A lone tyrosine, set on a helix beside a stretch of β-strand, is the only aromatic residue in this site on a DUF3365 domain-containing protein from a Saprospiraceae bacterium. The starting design against it was a 63-residue minibinder.

Target sequence: MVRILPLLMFFVSLMACTNADKSPEEAPNVAVDWYAEGEQVATAAQNHLMSQVKAALQKGGPDYAIPFCHGNAGPIMDSLSQAYHCTIQRVSDRNRNPDQHPQTAAEESLMMDYVNRQIVGDTVISQAGNAVFYRPIVIGLETCLKCHGQPGTDIATSTLDKLHELYPEDRATGYQMNDVRGLWKITFREDHQ

Starting binder: MEENEVIVEFRVGEYLVRYIYDFDDDGNLVSVRRIIYRAEDRKPVEVDNLPPSAEDPRFIYRR

Predicted starting complex, target first:
């Protein structure tokens, strides 16, 4: 009598593992993988921006790409921020865009640790249900130096004139291959899904 | 001040490292926990309680 019923009841209890589908992994204090979320968003943003920059360089070289980025980089970041439900920014200790300074002393310290190669790879900092993901932006292609390299050597005079016109406070020249030029900064809110 | 926990997370090779900093209501650091996960499957491989310290591998408290 008890022979089959206990087994079937256990089987039904194990089949009630579908009740565990009520999102046990949603326990907010453990399950939010901000590192993985940030990796996905940063990779998508970097790939999209790189595609736009490469297309602009192919169309008219650095002299075309500089005005293109000046007018379009902000709208591109805003569109991506809306698509991924977060705030996507770039920050640098030697920013080209005046608005891209580190925002706090802690952020400035983190930026400098990346610049000095004391850390590598992505970092997440979270507090009170908010998270900020950082990824270093490394000068990884020789073509980056056409706009970020040594004036007069890597950067043509006509390109320097465009930079001075559109970015009179530019600080983003004089880089070499493998330098950290800045950070992707991705801010997630408490109720991000 | 109840939400006085700061979490710093970063990758070292095939591991994901999480530091958990707990502050009291006066802003003093009172404990540090470190959890190391295998990055591939997020399984914890090491859990340590550390003394409060100015030494911070991701440098929020490095000075």
């Amino acid at each position: 009598m008890v022979r089959i019923l206990p087994l079937l009841m256990f089987f039904v209890s194990l089949m009630a593992c579908t009740n565990a589908d009520k999102s046990p992994e949603e326990a907010p204090n453990v399950a939010v993988d901000w590192y993985a979320e940030g990796e996905q968003v940063a990779t998508a943003a970097q790939n999209h921006l790189m595609s736009q920059v490469k297309a602009a360089l192919q169309k008219g070289g650095p002299d075309y790409a500089i005005p293109f980025c000046h007018g379009n980089a902000g709208p591109i970041m805003d569109s991506l921020s809306q698509a991924y439900h977060c705030t996507i920014q770039r920050v640098s200790d030697r920013n080209r865009n005046p608005d891209q300074h580190p925002q706090t002393a802690a952020e400035e310290s983190l930026m400098m640790d990346y610049v000095n190669r004391q850390i590598v790879g992505d970092t997440v900092i979270s507090q009170a249900g908010n998270a900020v993901f950082y990824r270093p932006i490394v000068i990884g292609l020789e073509t980056c130096l056409k706009c970020h390299g040594q004036p007069g050597t890597d950067i043509a005079t006509s390109t320097l004139d465009k930079l001075h016109e559109l970015y009179p406070e530019d600080r983003a020249t004089g880089y070499q291959m493998n330098d950290v030029r800045g950070l992707w900064k991705i801010t997630f809110r408490e109720d991000h899904q | 001040m109840e939400e006085n926990e700061v979490i710093v997370e970063f990758r070292v090779g095939e591991y994901l490292v999480r530091y958990i900093y707990d502050f009291d209501d006066d802003g003093n650091l009172v404990s540090v926990r470190r959890i190391i996960y295998r990055a591939e499957d997020r399984k914890p491989v090491e859990v340590d309680n550390l003394p409060p310290s100015a030494e911070d591998p991701r440098f929020i408290y490095r000075r």

All structures and binding effects described here were computed, and none was measured.

At the start, the binder's first strand paired with the target's, Ile7 and Glu9 making backbone hydrogen bonds to target Ser126 and Val124. Binder Arg11 and Leu16 rested on the tyrosine, Tyr35. Target Asp33 formed a salt bridge with binder Arg42 but also lay near the like charge of Glu9. Each trial applied swaps to the best design so far, called the parent sequence.

Trial 1 was F10Q, and its predicted affinity exceeded that of the parent sequence. Phe10, in the binder's first strand, had only grazed the target. Gln10 lay against target Ile119 and hydrogen-bonded to Thr123, and in a shifted pose binder Arg11 gained a backbone bond to target Asp122, although Arg58 lost its hold on Val120 and Thr123. An amide probably suited this partly polar spot better than a ring. The swap was kept.

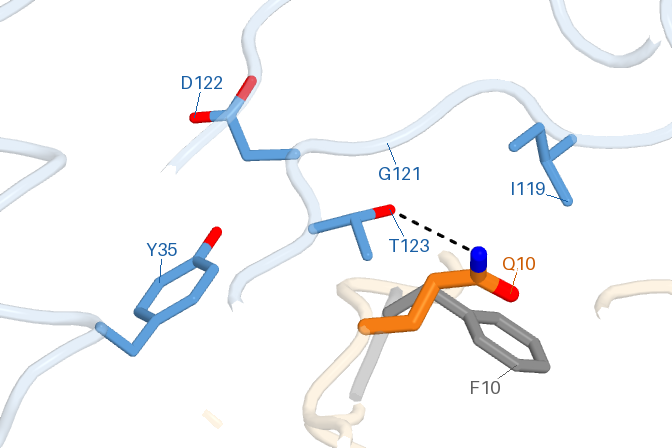
F10Q near target Ile119, Asp122 and Thr123, with the old side chain gray, the new one orange and target residues blue. Only one of the repeated predictions is pictured each time, with dashes for its possible hydrogen bonds; the description keeps to bonds found in a majority of the models.

In trial 2, R58K+Y61D made the binder superior to the parent sequence in predicted binding. In the binder's C-terminal loop, Lys58 formed a salt bridge with target Asp113, which Arg58 had only brushed. Asp61 came lightly against target Thr104 and Ala106, where Tyr61 had found no steady partner. The pose moved, and either swap could have been responsible for the gain. Both were carried forward.

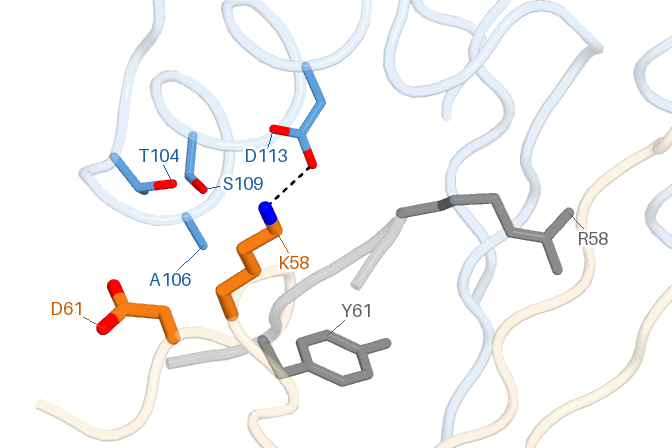
R58K+Y61D with target Thr104, Ala106 and Asp113.

The S31A+R42Y variant of trial 3 was predicted to bind less tightly than the parent sequence. Binder position 31 stayed clear of the target, while Tyr42 gave up the loop's salt bridge to target Asp33 and merely skimmed Val32, Tyr35 and Ala36. The missing charge pair was the likelier cause.

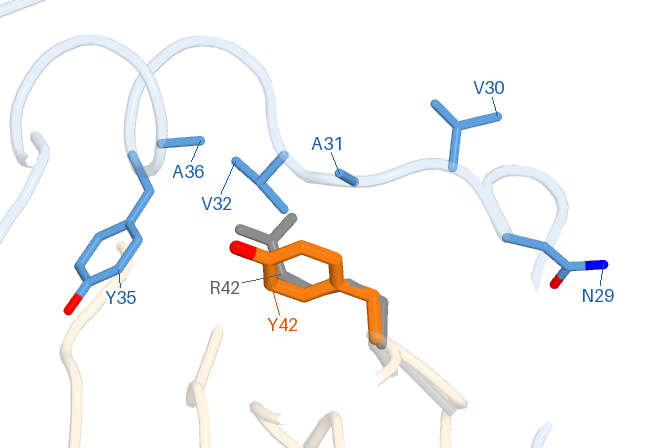
R42Y beside target Val32, Tyr35 and Ala36.

Trial 4 put R42D+K58Y+R63G on the binder, and predicted affinity decreased sharply. The salt bridges to target Asp33 and Asp113 both vanished, Tyr58 settled on target Ala106, and Gly63 lost a faint contact with Ala105. Trading three positive charges for neutral or acidic residues plausibly suited this acidic site poorly.

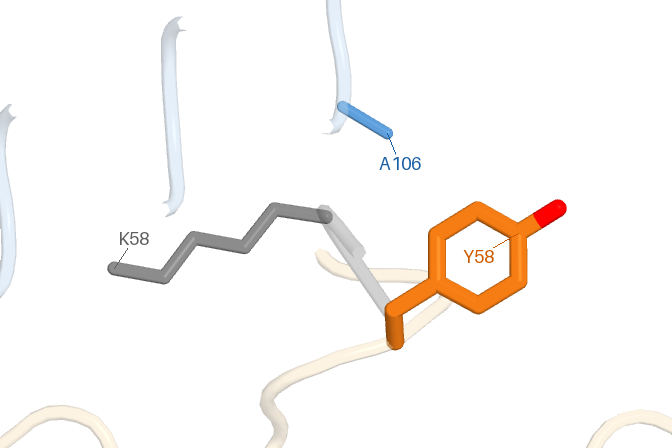
K58Y next to target Ala106.

The modelled affinity conferred by R42Q+R63L, in trial 5, trailed the parent's by a wide margin. Gln42 still hydrogen-bonded to target Asp33, and the terminal Leu63 lay along target Ile125 to Gln127, but binder Phe59 left Asp113. A neutral hydrogen bond may have been a poor substitute for the salt bridge, or Leu63 may have drawn the tail out of place.

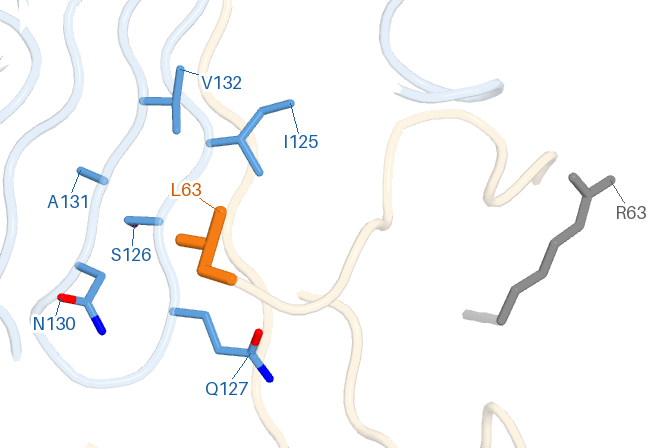
R63L along target Ile125, Ser126 and Gln127.

In trial 6, E9I+V45L+F59Y left the binder's expected affinity on par with that of the parent sequence, which was retained. Ile9 removed the like charge near target Asp33 and nestled against Ala31, Val32 and Tyr35. Tyr59 kept the ring's contacts with target Leu110 and Asp113, reached Ser109, and added a hydrogen bond to Asp113. Position 45 made no contact. The pose shifted and binder Val8 left target Ile125, perhaps offsetting these additions.

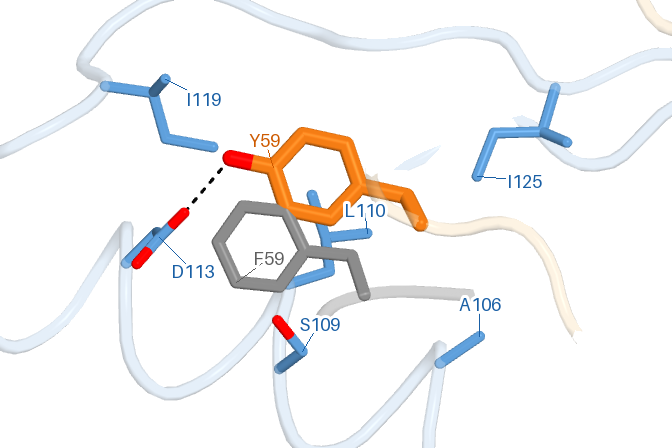
F59Y among target Ser109, Leu110 and Asp113.

Trial 7's I7L+L16K+R42P variant was predicted to bind far less tightly than the parent sequence. Leu7 preserved the backbone bond to target Ser126, but Pro42 could not supply the salt bridge. Lys16, in the second strand, abandoned target Tyr35, as did binder Arg11. Uncovering that ring probably added to the cost.

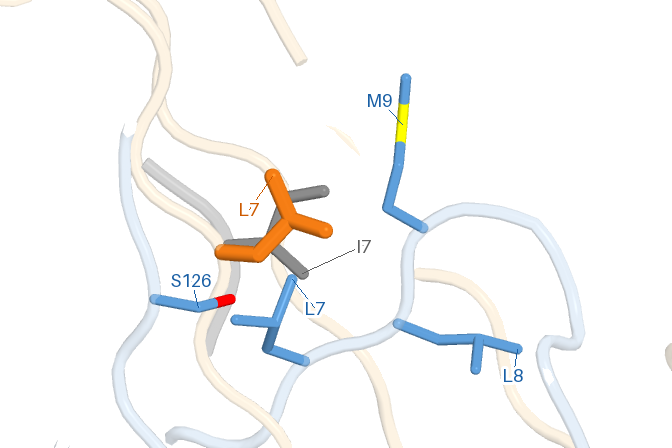
I7L with target Leu7, Leu8, Met9 and Ser126.

Trial 8 introduced E2D+E5R+F59Y, and computed affinity increased relative to the parent sequence. Asp2 and Arg5 made only glancing contact around target Ala128. Tyr59 again lay on the target helix, its hydroxyl bonding to Asp113 as phenylalanine could not, and binder Asp61 now hydrogen-bonded to target Thr104. A better-seated loop was a plausible explanation, but F59Y was not isolated and had also featured in trial 6's tie. All three swaps were kept.

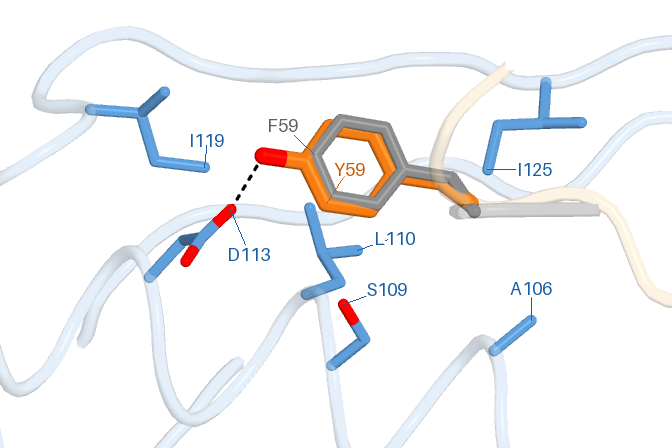
F59Y against target Ser109, Leu110 and Asp113.

The predicted affinity conferred by E9I+R18E+R42Y, in trial 9, roughly equalled that of the new parent. The salt bridge to target Asp33 was gone, but so was the like charge of Glu9. In an altered pose, Ile9 met target Ala31, Val32 and Tyr35, Glu18 hydrogen-bonded to Asn29, and Tyr42 lay on Val32 and Ala36. Target Glu39 engaged both Tyr42 and binder Arg11. These contacts may have compensated for losing Arg42, but the swaps were not adopted.

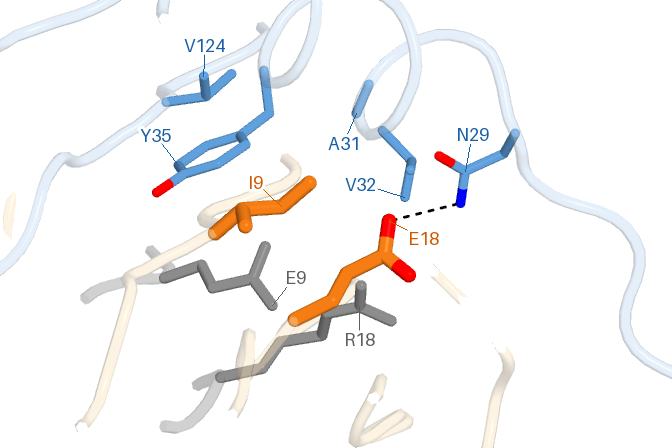
E9I+R18E near target Asn29, Ala31, Val32 and Tyr35.

In trial 10, R5W+R42Y+R62H made the binder inferior to the parent sequence in modelled binding. Trp5 covered target Ser126 to Ala128, but binder Glu3 and Val6 lost Gln127, suggesting that the bulky ring displaced its neighbours. Tyr42 offered target Asp33 a hydrogen bond in place of the salt bridge, and position 62 remained unengaged.

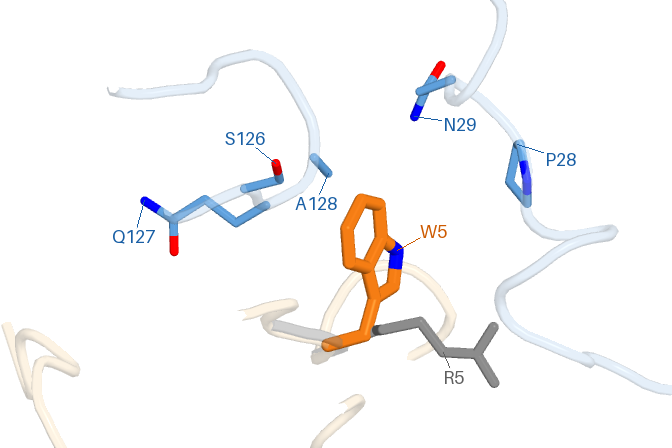
R5W over target Ser126, Gln127 and Ala128.

The I7V+V8A+Y59M variant of trial 11 was expected to bind much more weakly than the parent sequence. Val7 maintained the strand pairing, but Ala8 hardly reached target Ile125, on which Val8 had rested. Met59 lost the ring's packing and its bond to target Asp113, and binder Asp61 let go of its bond to Thr104. The strand and loop apparently loosened together.

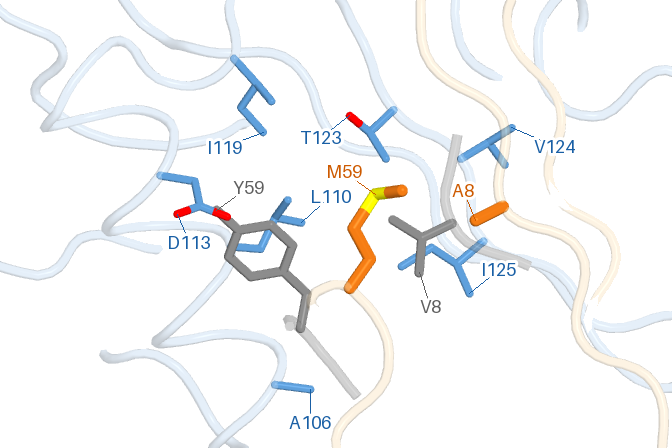
Y59M+V8A with target Leu110, Asp113 and Ile125.

Trial 12 placed E9S+Q10E+D61L on the binder, and modelled affinity fell steeply. Ser9 kept the backbone bond to target Val124 without packing on it. Glu10 stayed on target Ile119 but lost the bond to Thr123, perhaps because a carboxylate cannot donate one as an amide can. Leu61 still touched target Ala106 but forfeited the hydrogen bonds to its backbone and to Thr104.

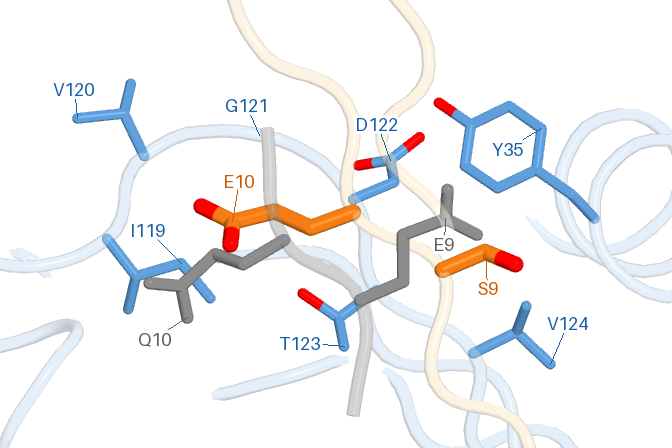
Q10E+E9S beside target Ile119, Thr123 and Val124.

In trial 13, the expected affinity of R42M+K58R+D61S lagged far behind the parent's. Met42 exchanged the salt bridge for nonpolar contact with target Val32, and Ser61 failed to reproduce the aspartate's bonds to target Thr104 and Ala106. Those losses probably outweighed the reversion at 58, since Lys58 by then only brushed target Asp113.

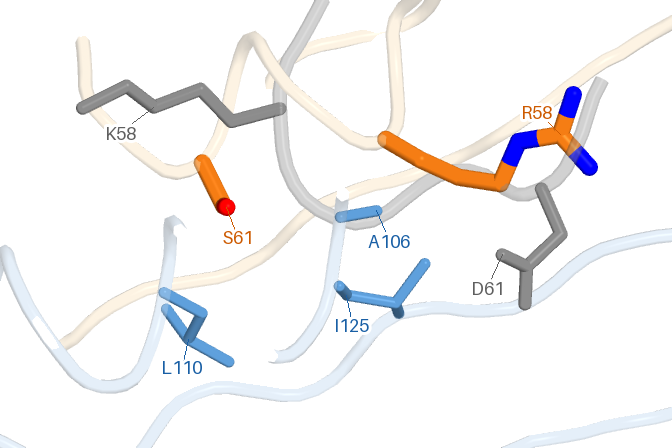
D61S+K58R with target Ala106, Leu110 and Ile125.

Trial 14, Y59F+I60K+D61M, was predicted to yield a poorer binder than the parent sequence. Phe59 lay on target Leu110 and Ile125 with no bond to Asp113, Met61 moved over to Gln127, and Lys60 lost a slight contact with Ala106. Without its hydrogen-bonding groups, the loop seemed to slide from the target's helix toward its strand.

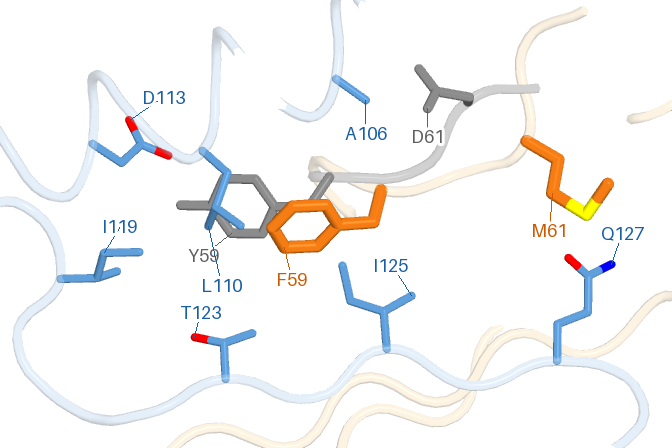
Y59F+D61M near target Leu110, Ile125 and Gln127.

Taken alone in trial 15, the E9L variant was predicted to bind about as tightly as the parent sequence, which stayed in place. Leu9 removed the like charge near target Asp33, kept the backbone bond to Val124, and packed on Tyr35 instead. The tie suggested that the repulsion had cost little and that the backbone mattered most here.

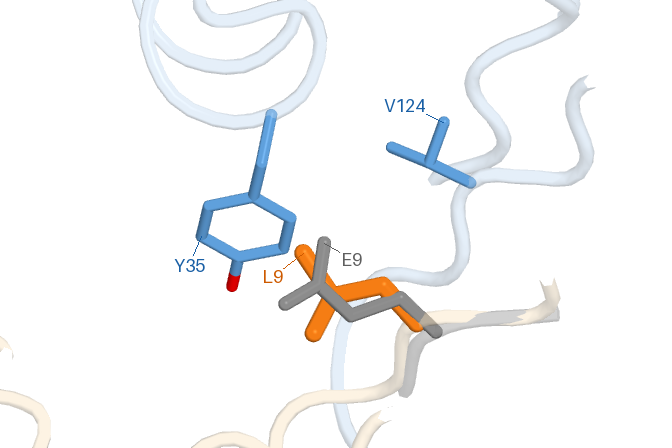
E9L with target Tyr35 and Val124.

Trial 16 brought E3K+Y59F+D61Y, and predicted affinity decreased. Lys3 bonded to target Gln127 through its backbone, just as Glu3 had. Phe59 touched target Leu110 and Ile119 but lost Asp113, and Tyr61 had no steady contact. As in trial 14, the loss of the loop's polar anchors was the probable cause.

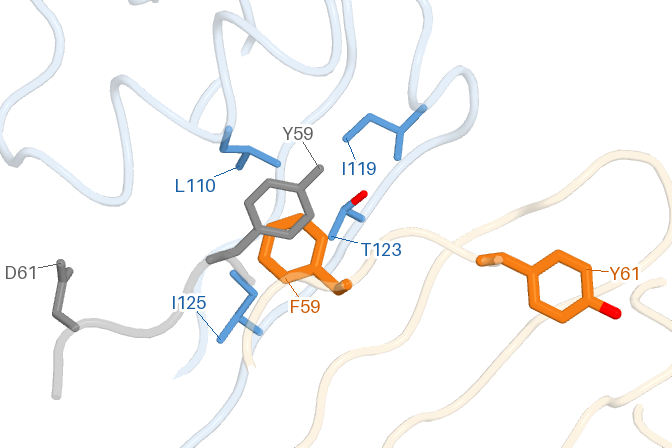
Y59F+D61Y with target Leu110, Ile119, Thr123 and Ile125.

The computed affinity conferred by R5M+R42V, in trial 17, trailed that of the parent sequence. Met5 was as peripheral as Arg5, whereas Val42 lost the salt bridge to target Asp33 and gained nothing, making it the likelier cause. Binder Glu9 and Gln10 also lost their packing on target Val124 and Ile119, respectively.

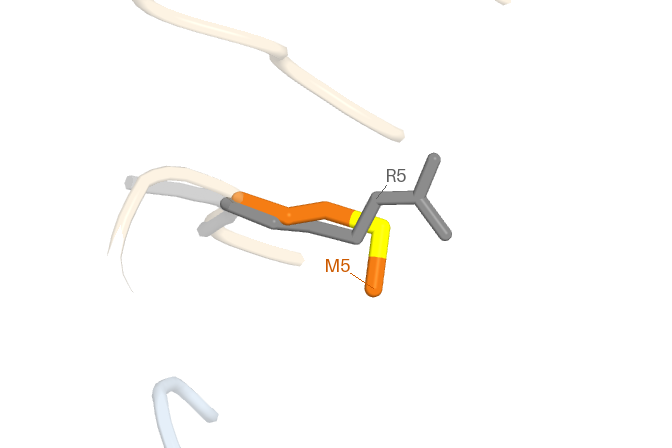
R5M, with no target residue close enough to be drawn.

In trial 18, R18E left the binder level with the parent sequence in predicted binding and was not retained. Neither side chain at this second-strand position held the target, and binder Arg42 merely added packing against target Asp33. Charge reversal away from the interface appeared to be tolerated.

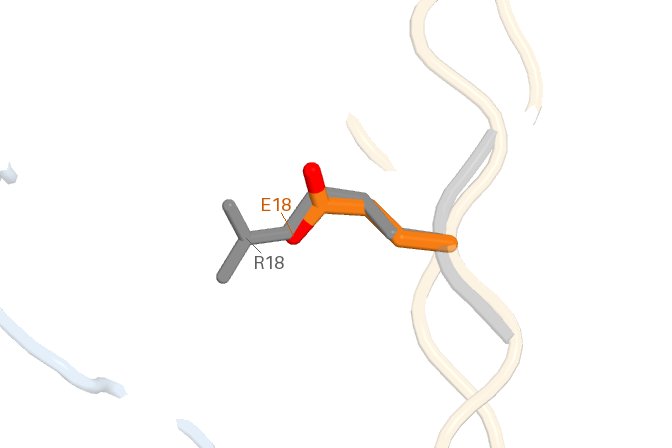
R18E, with no target residue near enough to appear.

The best design overall came from trial 8 and carried E2D+E5R+F10Q+R58K+F59Y+Y61D. It was predicted to bind far better than the start, with a confidently modelled interface.

Final binder: MDENRVIVEQRVGEYLVRYIYDFDDDGNLVSVRRIIYRAEDRKPVEVDNLPPSAEDPKYIDRR

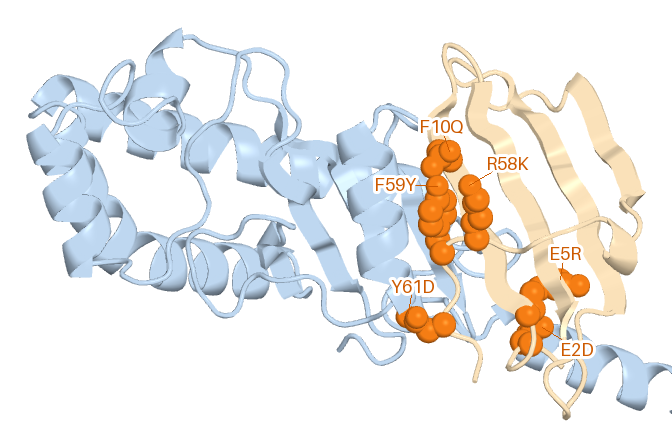
The final complex, with the target pale blue, the binder pale orange and side chains that differ from the start as orange spheres.

The predictions favored a binder strand paired through positions 7, 9 and 11 with target Ser126, Val124 and Asp122. Along it they favored an amide at 10 for target Thr123, the best-isolated gain, and valine over alanine at 8 for Ile125. Position 9 accepted glutamate or leucine, and target Tyr35 seemed best covered by binder Arg11 and a hydrophobic residue at 16.

On either side of that strand, the predictions favored Arg42 facing target Asp33, Tyr59 on Leu110 and Asp113, and Asp61 bonding to Thr104 and the Ala106 backbone, though none of these was swapped alone. Every variant lacking Arg42 was predicted to be weaker except one, which also replaced Glu9 and formed new contacts. The changes to avoid were removing that arginine without compensation, putting a charge at 16 or an acid at 10, and trading the hydrogen-bonding groups at 59 and 61 for nonpolar bulk.